Shaping a nanobody against an Actinomycetes acylphosphatase

The nanobody covers a patch of Actinomycetes acylphosphatase made up of the start of the chain, one helix with the loop leading into it, and a neighbouring strand. This surface mixes charged side chains with nonpolar ones and exposed backbone.

Target sequence: MIRVRAVVTGTVQGVGFRYATYREAQRLGLAGLVRNQADGGVEVEAEGDADAVGQLVTWLKAGPAHARVRQVRVSGREPRGDTGFEVEGDT

Starting nanobody (VHH): QLQLVESGGGLVQAGGSMRLSCAASGSTSFTHMGWHRQAPGKQRELVAAIIQGEPLYDDSVKGRFTISRDNTKNTVYLQMNSLKVEDTAVYYCARYEKGPGGKTYWGQGTQVTVSS

All structures and binding effects described here are computed predictions, and none comes from an experiment. Residues are numbered sequentially along each chain, not by an antibody scheme. Each round mutates the working design, the best nanobody so far, and is judged against it. Mutations carry forward only where stated.

What happens with p.Tyr96Gly, at a tyrosine in the binder's CDR3 loop that rests against target Ile2 and Ala50? The variant is predicted to bind worse. It has no reliable placement on the target, so its contacts cannot be read. Glycine has no side chain, and probably leaves those two nonpolar residues uncovered while loosening the loop.

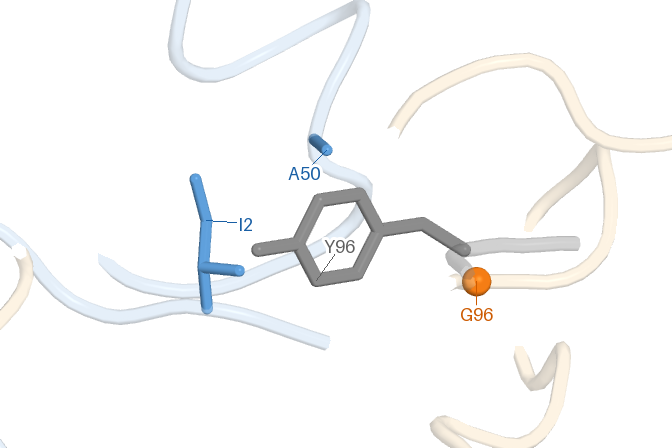
The p.Tyr96Gly site with target Ile2 and Ala50; close-ups show old side chains in gray, new ones in orange and target residues in blue. In every panel, a dashed line is a polar contact in that particular model; the discussion ignores those that don't recur across predictions.

How does p.Leu56Tyr + p.Gly99Tyr fare, where the CDR2 leucine touches target Val57 and Val74 and the CDR3 glycine's backbone hydrogen-bonds to target Asp49? Predicted binding is worse, and the binder's position becomes uncertain. A tyrosine may be too bulky beside the two valines, but this round cannot separate the mutations.

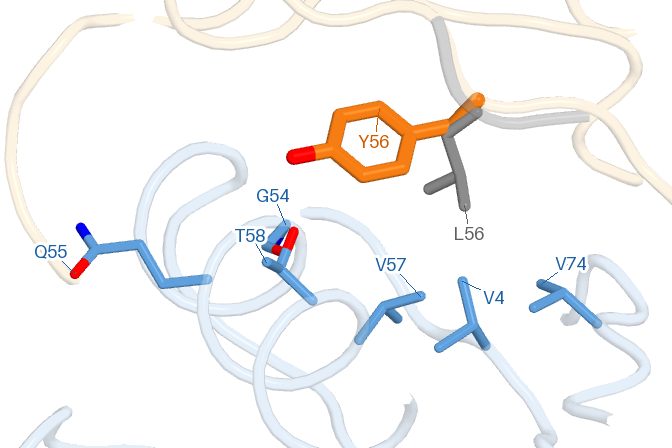
The p.Leu56Tyr mutation, overlaid on the earlier pose, with target Val4, Gly54, Gln55, Val57, Thr58 and Val74.

What about p.Ile51Leu, where the CDR2 isoleucine lies against Ala50 and Asp51 of the target's helix? This variant is predicted to bind far better and becomes the working design. Leucine touches the same two residues. Elsewhere, binder Gln52 gains a backbone hydrogen bond to target Asp51, binder Leu56 leaves target Val74, and binder Lys62 approaches the similarly charged target Lys61. Leucine branches farther from the backbone than isoleucine, which may let CDR2 settle more comfortably on the helix.

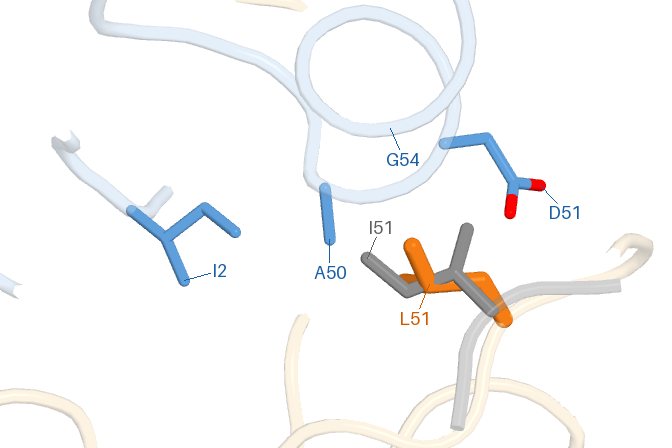
The p.Ile51Leu mutation with target Ile2, Ala50, Asp51 and Gly54.

What does p.Lys98Asn do, at a CDR3 lysine that grazes target Asp49? The nanobody is predicted to bind far worse. Asparagine grazes the same residue, but binder His32 loses its hydrogen bond to target Asp51. Binder Leu56 also regains target Val74, and binder Lys62 moves away from target Lys61. The lysine's positive charge probably complements this acidic area, since electrostatic attraction needs no tight contact.

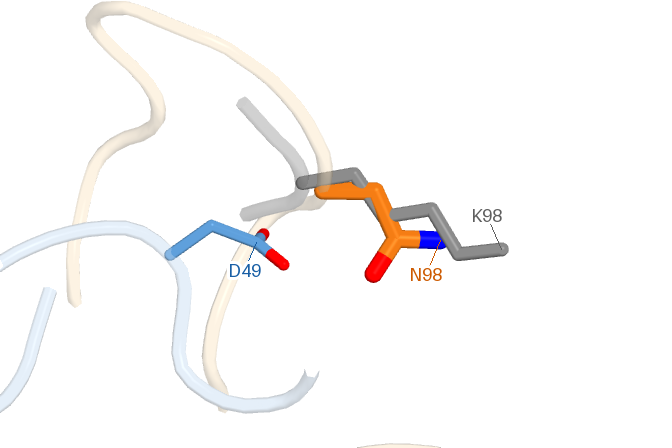
The p.Lys98Asn mutation beside target Asp49.

What follows from p.Tyr57Met, where the CDR2 tyrosine brushes target Val74? Predicted binding is about the same. Methionine makes an equally faint contact, while binder Gln52 stops packing against target Asp51 and binder Lys62 draws away from target Lys61. The side chain at this position appears to contribute little to the interface.

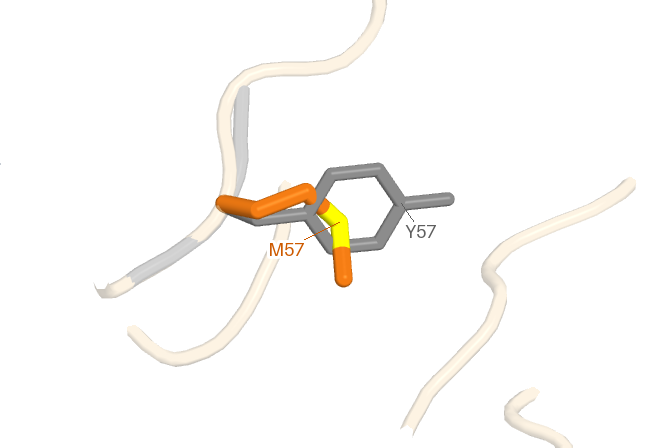
The p.Tyr57Met mutation, with no target residue near enough to draw.

How does the design respond to p.Tyr96Leu, which replaces the ring lying on target Ile2 and Ala50? It is predicted to bind far worse, with no dependable pose. Leucine is nonpolar but shorter and not flat, which suggests that hydrophobic character alone cannot stand in for the tyrosine's shape.

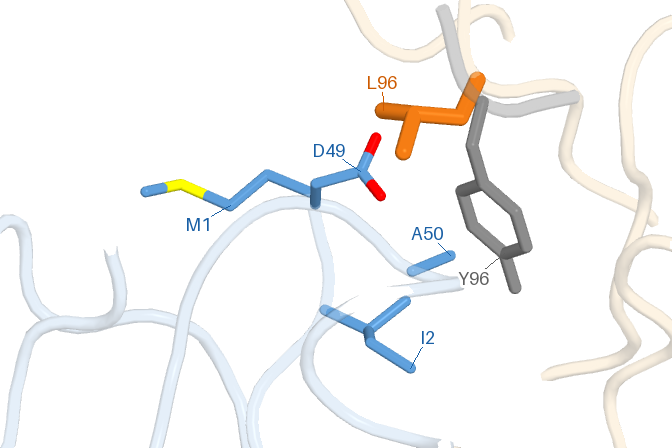
The p.Tyr96Leu mutation, overlaid on the earlier pose, with target Met1, Ile2, Asp49 and Ala50.

What comes of p.Gln52Ser, where the CDR2 glutamine leans on target Asp51 and shares a backbone hydrogen bond with it? The variant is predicted to bind better, and Ser52 joins Leu51 in the working design. Serine keeps the backbone bond and trades the packing for another hydrogen bond to that aspartate. Its short side chain seems to put a hydroxyl at a suitable distance from the carboxylate. Meanwhile, binder His32 gives up its own hydrogen bond to target Asp51, and binder Glu45 meets target Gly76.

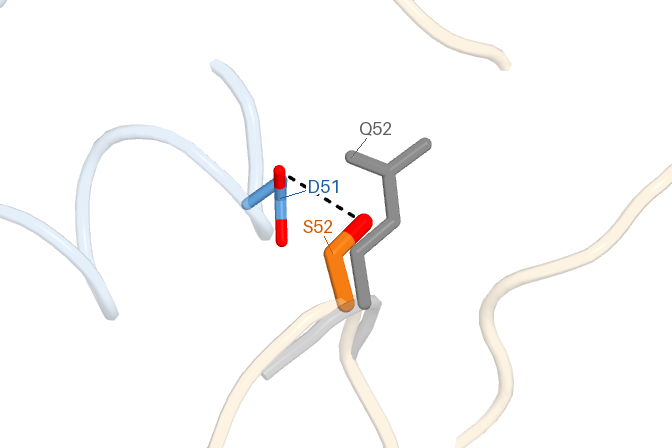
The p.Gln52Ser mutation beside target Asp51.

What about p.His32Asp + p.Ser52Leu, where the CDR1 histidine touches target Asp51 and the serine hydrogen-bonds to it? Together they give worse predicted binding. Binder Asp32 puts a negative charge near that aspartate, and binder Leu52 lies against target Asp51 and Gln55 without the hydrogen bonds. Target Asp51 also gains a salt bridge with binder Lys98 and loses touch with binder Leu51. Repulsion and lost hydrogen bonding are both plausible causes, though neither is isolated.

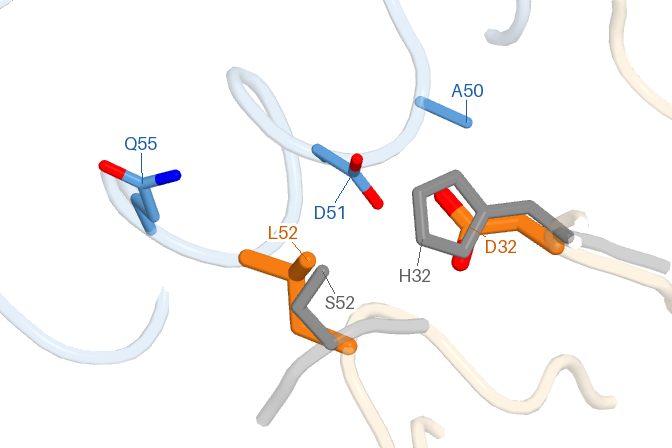
The p.His32Asp + p.Ser52Leu mutations with target Ala50, Asp51 and Gln55.

What is the effect of p.Gly101Arg, at a CDR3 glycine in faint contact with target Met1? The prediction is essentially unchanged. Arginine finds no lasting partner, although neighbouring binder Gly102 gains a backbone-to-backbone hydrogen bond with target Met1. The long side chain may simply point into solvent.

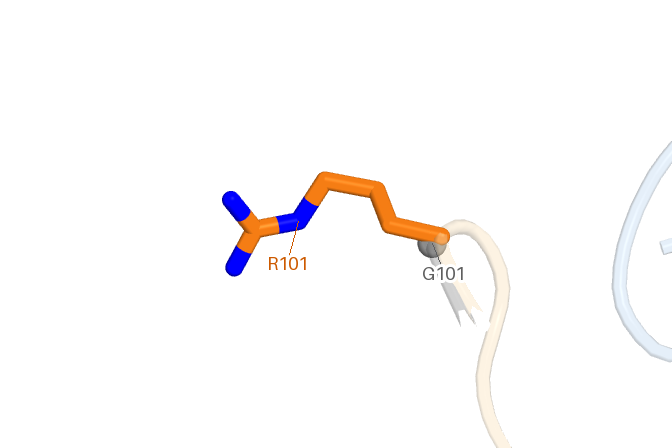
The p.Gly101Arg mutation, with no target residue near enough to draw.

And p.Gly102Ser, at the next glycine, which also skims target Met1? This variant is predicted to bind about as well as the working design. Serine makes only glancing contact with target Met1 and Asp49, so this stretch of the loop seems to lie at the tolerant rim of the interface.

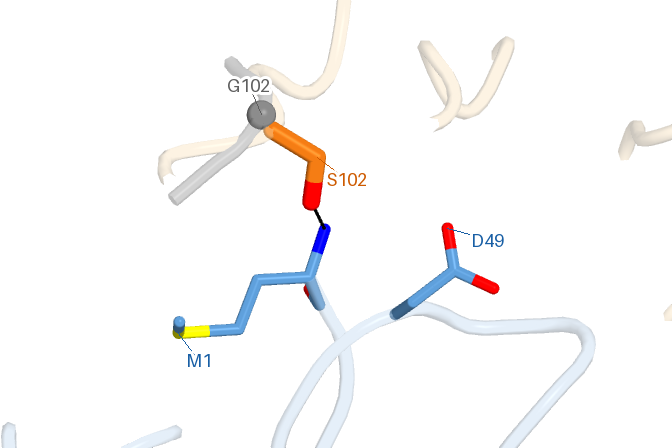
The p.Gly102Ser mutation with target Met1 and Asp49.

How does p.Lys98Met fare, replacing the lysine that lightly touches target Asp49? Predicted binding is far worse, even though methionine settles against target Asp51. Methionine is long and flexible like lysine but uncharged. Taken with the asparagine result, this points to positive charge as the likely requirement.

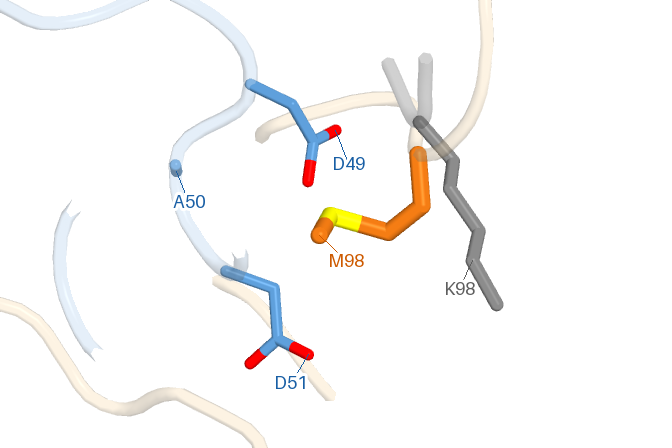
The p.Lys98Met mutation with target Asp49, Ala50 and Asp51.

What happens with p.Asp58Tyr + p.Tyr96Val, where the CDR2 aspartate touches target Ser75 and hydrogen-bonds to the backbone of target Gly76, and the tyrosine covers target Ile2 and Ala50? The variant is predicted to bind far worse and cannot be placed with confidence. Earlier rounds make the loss of binder Tyr96 a likely cause, but the effect of binder Tyr58 remains unknown.

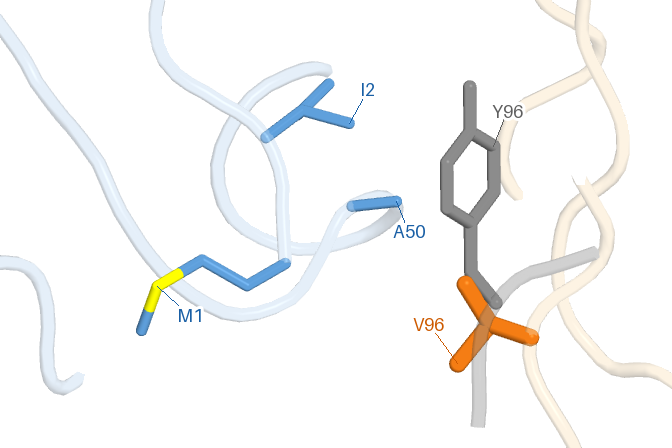
The p.Tyr96Val mutation, overlaid on the earlier pose, with target Met1, Ile2 and Ala50.

What happens with p.Asp58Val + p.Gly99Tyr, changing the aspartate on target Ser75 and Gly76 and the glycine whose backbone bonds to target Asp49? The nanobody is predicted to bind better, and both mutations enter the working design. Valine lies against Val74 and Ser75 of the target's strand, giving up the aspartate's hydrogen bond. Tyrosine keeps the backbone bond and spreads over target Met1, Gly48 and Asp49, while binder Glu45 leaves target Gly76. Added packing probably explains the gain, though neither mutation can be credited alone. The result also casts suspicion on p.Leu56Tyr in the earlier pairing with p.Gly99Tyr, although the design has since changed.

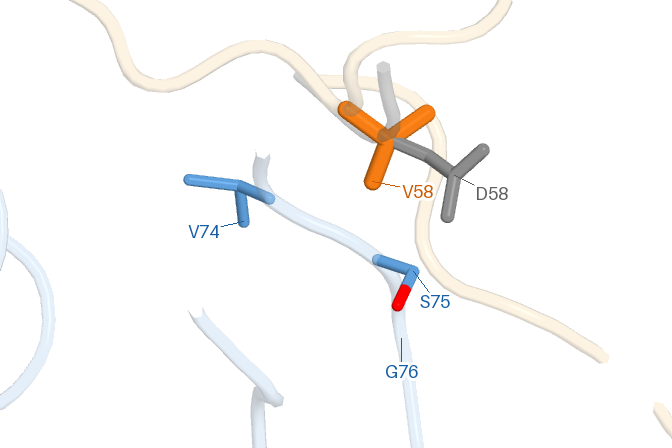
The p.Asp58Val mutation with target Val74, Ser75 and Gly76.

What does p.Glu54Gln do, where the CDR2 glutamate forms a salt bridge with target Lys61? It makes predicted binding far worse. Glutamine holds no stable contact with the target. Because the two side chains are nearly the same size, the lost negative charge is the likely reason.

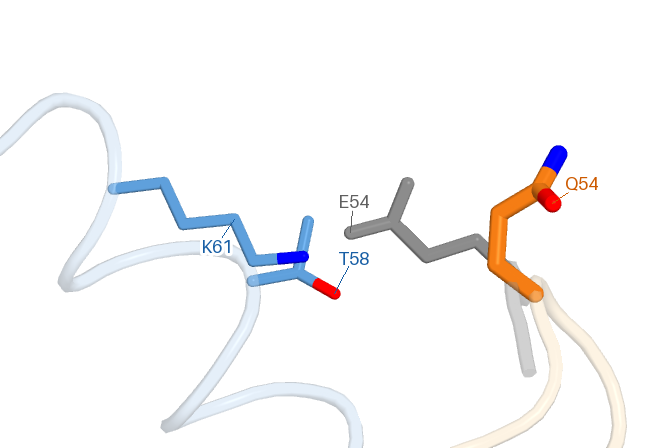
The p.Glu54Gln mutation with target Thr58 and Lys61.

What about p.Leu51Phe, at the leucine resting on target Ala50 and Asp51? The variant is predicted to bind far worse. Phenylalanine keeps both contacts and also reaches target Gly54, so the contacts alone do not explain the drop. Since isoleucine also trails leucine, the site probably selects for a particular shape, and a ring may crowd the helix.

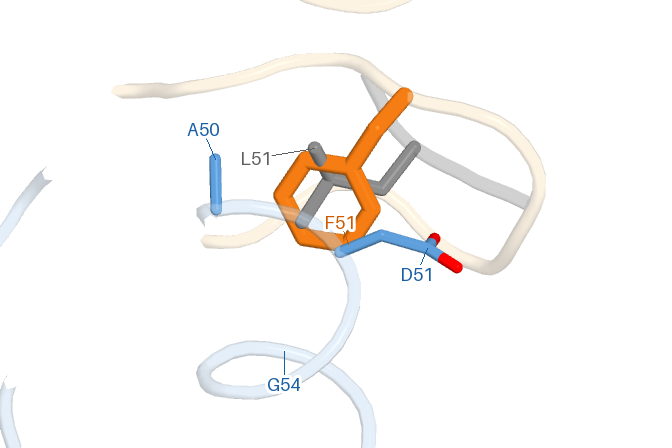
The p.Leu51Phe mutation with target Ala50, Asp51 and Gly54.

How does the design respond to p.Lys98Phe, now that the lysine sits against target Asp49? Far worse binding is predicted, and no trustworthy pose emerges. Like asparagine and methionine, phenylalanine removes a positive charge beside the target's aspartates, and its bulk may add a further penalty.

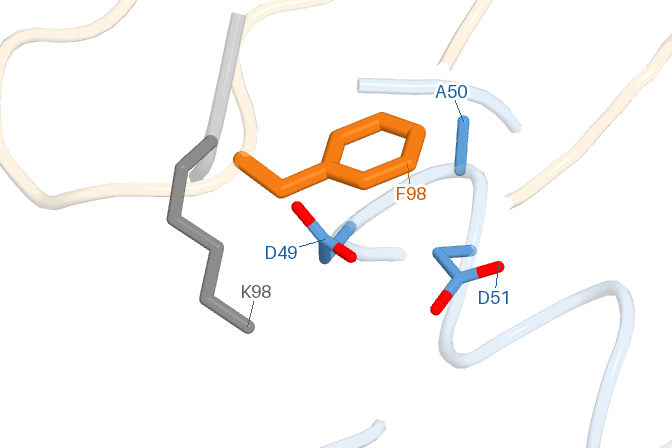
The p.Lys98Phe mutation, overlaid on the earlier pose, with target Asp49, Ala50 and Asp51.

What comes of p.Glu54Tyr + p.Tyr99Arg, where the glutamate pairs with target Lys61, and the tyrosine covers target Met1, Gly48 and Asp49 with a backbone bond to that aspartate? This variant is predicted to bind far worse, and its placement is unresolved. Losing the salt bridge could be enough, judging by p.Glu54Gln, so the arginine's share cannot be determined.

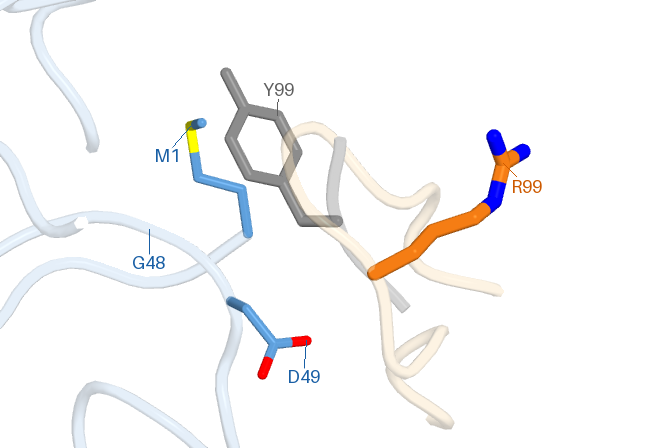
The p.Tyr99Arg mutation with target Met1, Gly48 and Asp49.

What is the effect of p.Tyr96Glu, at the tyrosine over target Ile2 and Ala50? Predicted binding is far worse, and the nanobody shifts on the target. Glutamate hydrogen-bonds to the backbone of target Met1 but sits near the negative target Asp49. Binder His32 loses target Asp51, binder Glu54 loses its salt bridge, and binder Thr104 loses its hydrogen bond to target Met1. Lost packing and charge repulsion probably combine to unsettle the wider interface.

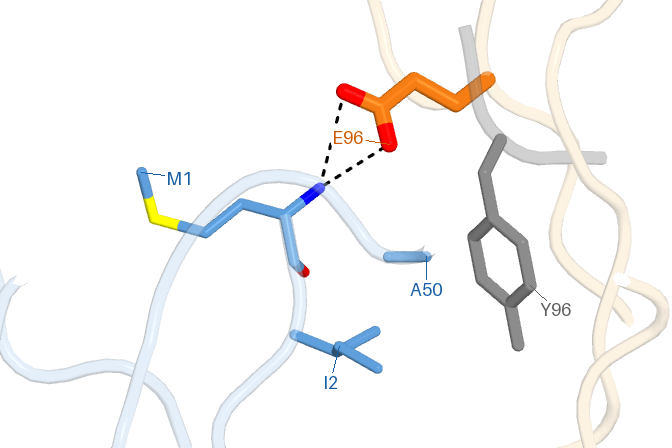
The p.Tyr96Glu mutation with target Met1, Ile2 and Ala50.

The best design overall carries p.Ile51Leu + p.Gln52Ser + p.Asp58Val + p.Gly99Tyr. It is predicted to bind far better than the starting nanobody, and its interface is modelled with confidence.

Final sequence: QLQLVESGGGLVQAGGSMRLSCAASGSTSFTHMGWHRQAPGKQRELVAAILSGEPLYVDSVKGRFTISRDNTKNTVYLQMNSLKVEDTAVYYCARYEKYPGGKTYWGQGTQVTVSS

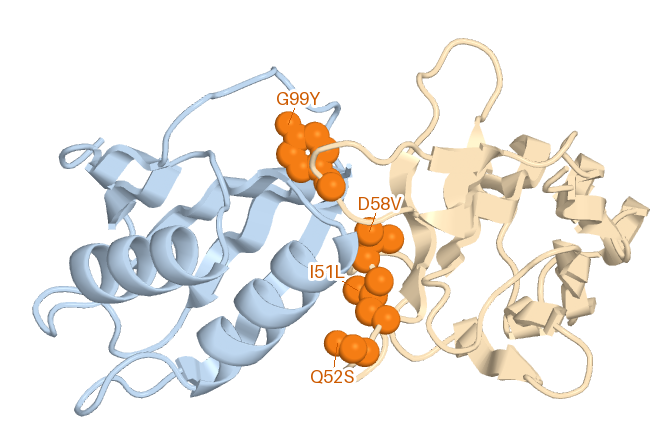
The whole final complex, with the target in pale blue, the binder in pale orange and the side chains that differ from the start as orange spheres.

What, then, does this target want from a binder? Around the target's Ile2, Asp49, Ala50 and Asp51, the predictions favor close-fitting side chains and complementary charge. On the binder, that means a tyrosine ring at 96, leucine at 51, a small hydrogen-bonding serine at 52 and a positive lysine at 98. Farther along the helix, they favor a negative glutamate at binder position 54, opposite target Lys61.

Binder Val58 and Tyr99 are favored as a pair, extending the packing onto target Val74 on one side and target Met1 and Gly48 on the other. Binder Leu56 covers target Val57, while binder Asp59 and Thr104 hydrogen-bond to the backbone of target Val74 and Met1, respectively, although none of these three is tested alone. Binder positions 57, 101 and 102 accept the substitutions tried without predicted benefit.

The predictions argue against replacing binder Tyr96, neutralizing binder Lys98 or Glu54, or enlarging binder Leu51 to phenylalanine. Less certainly, because the evidence comes from paired mutations, they also discourage tyrosine at binder position 56, and an acid at 32 with leucine at 52 beside target Asp51.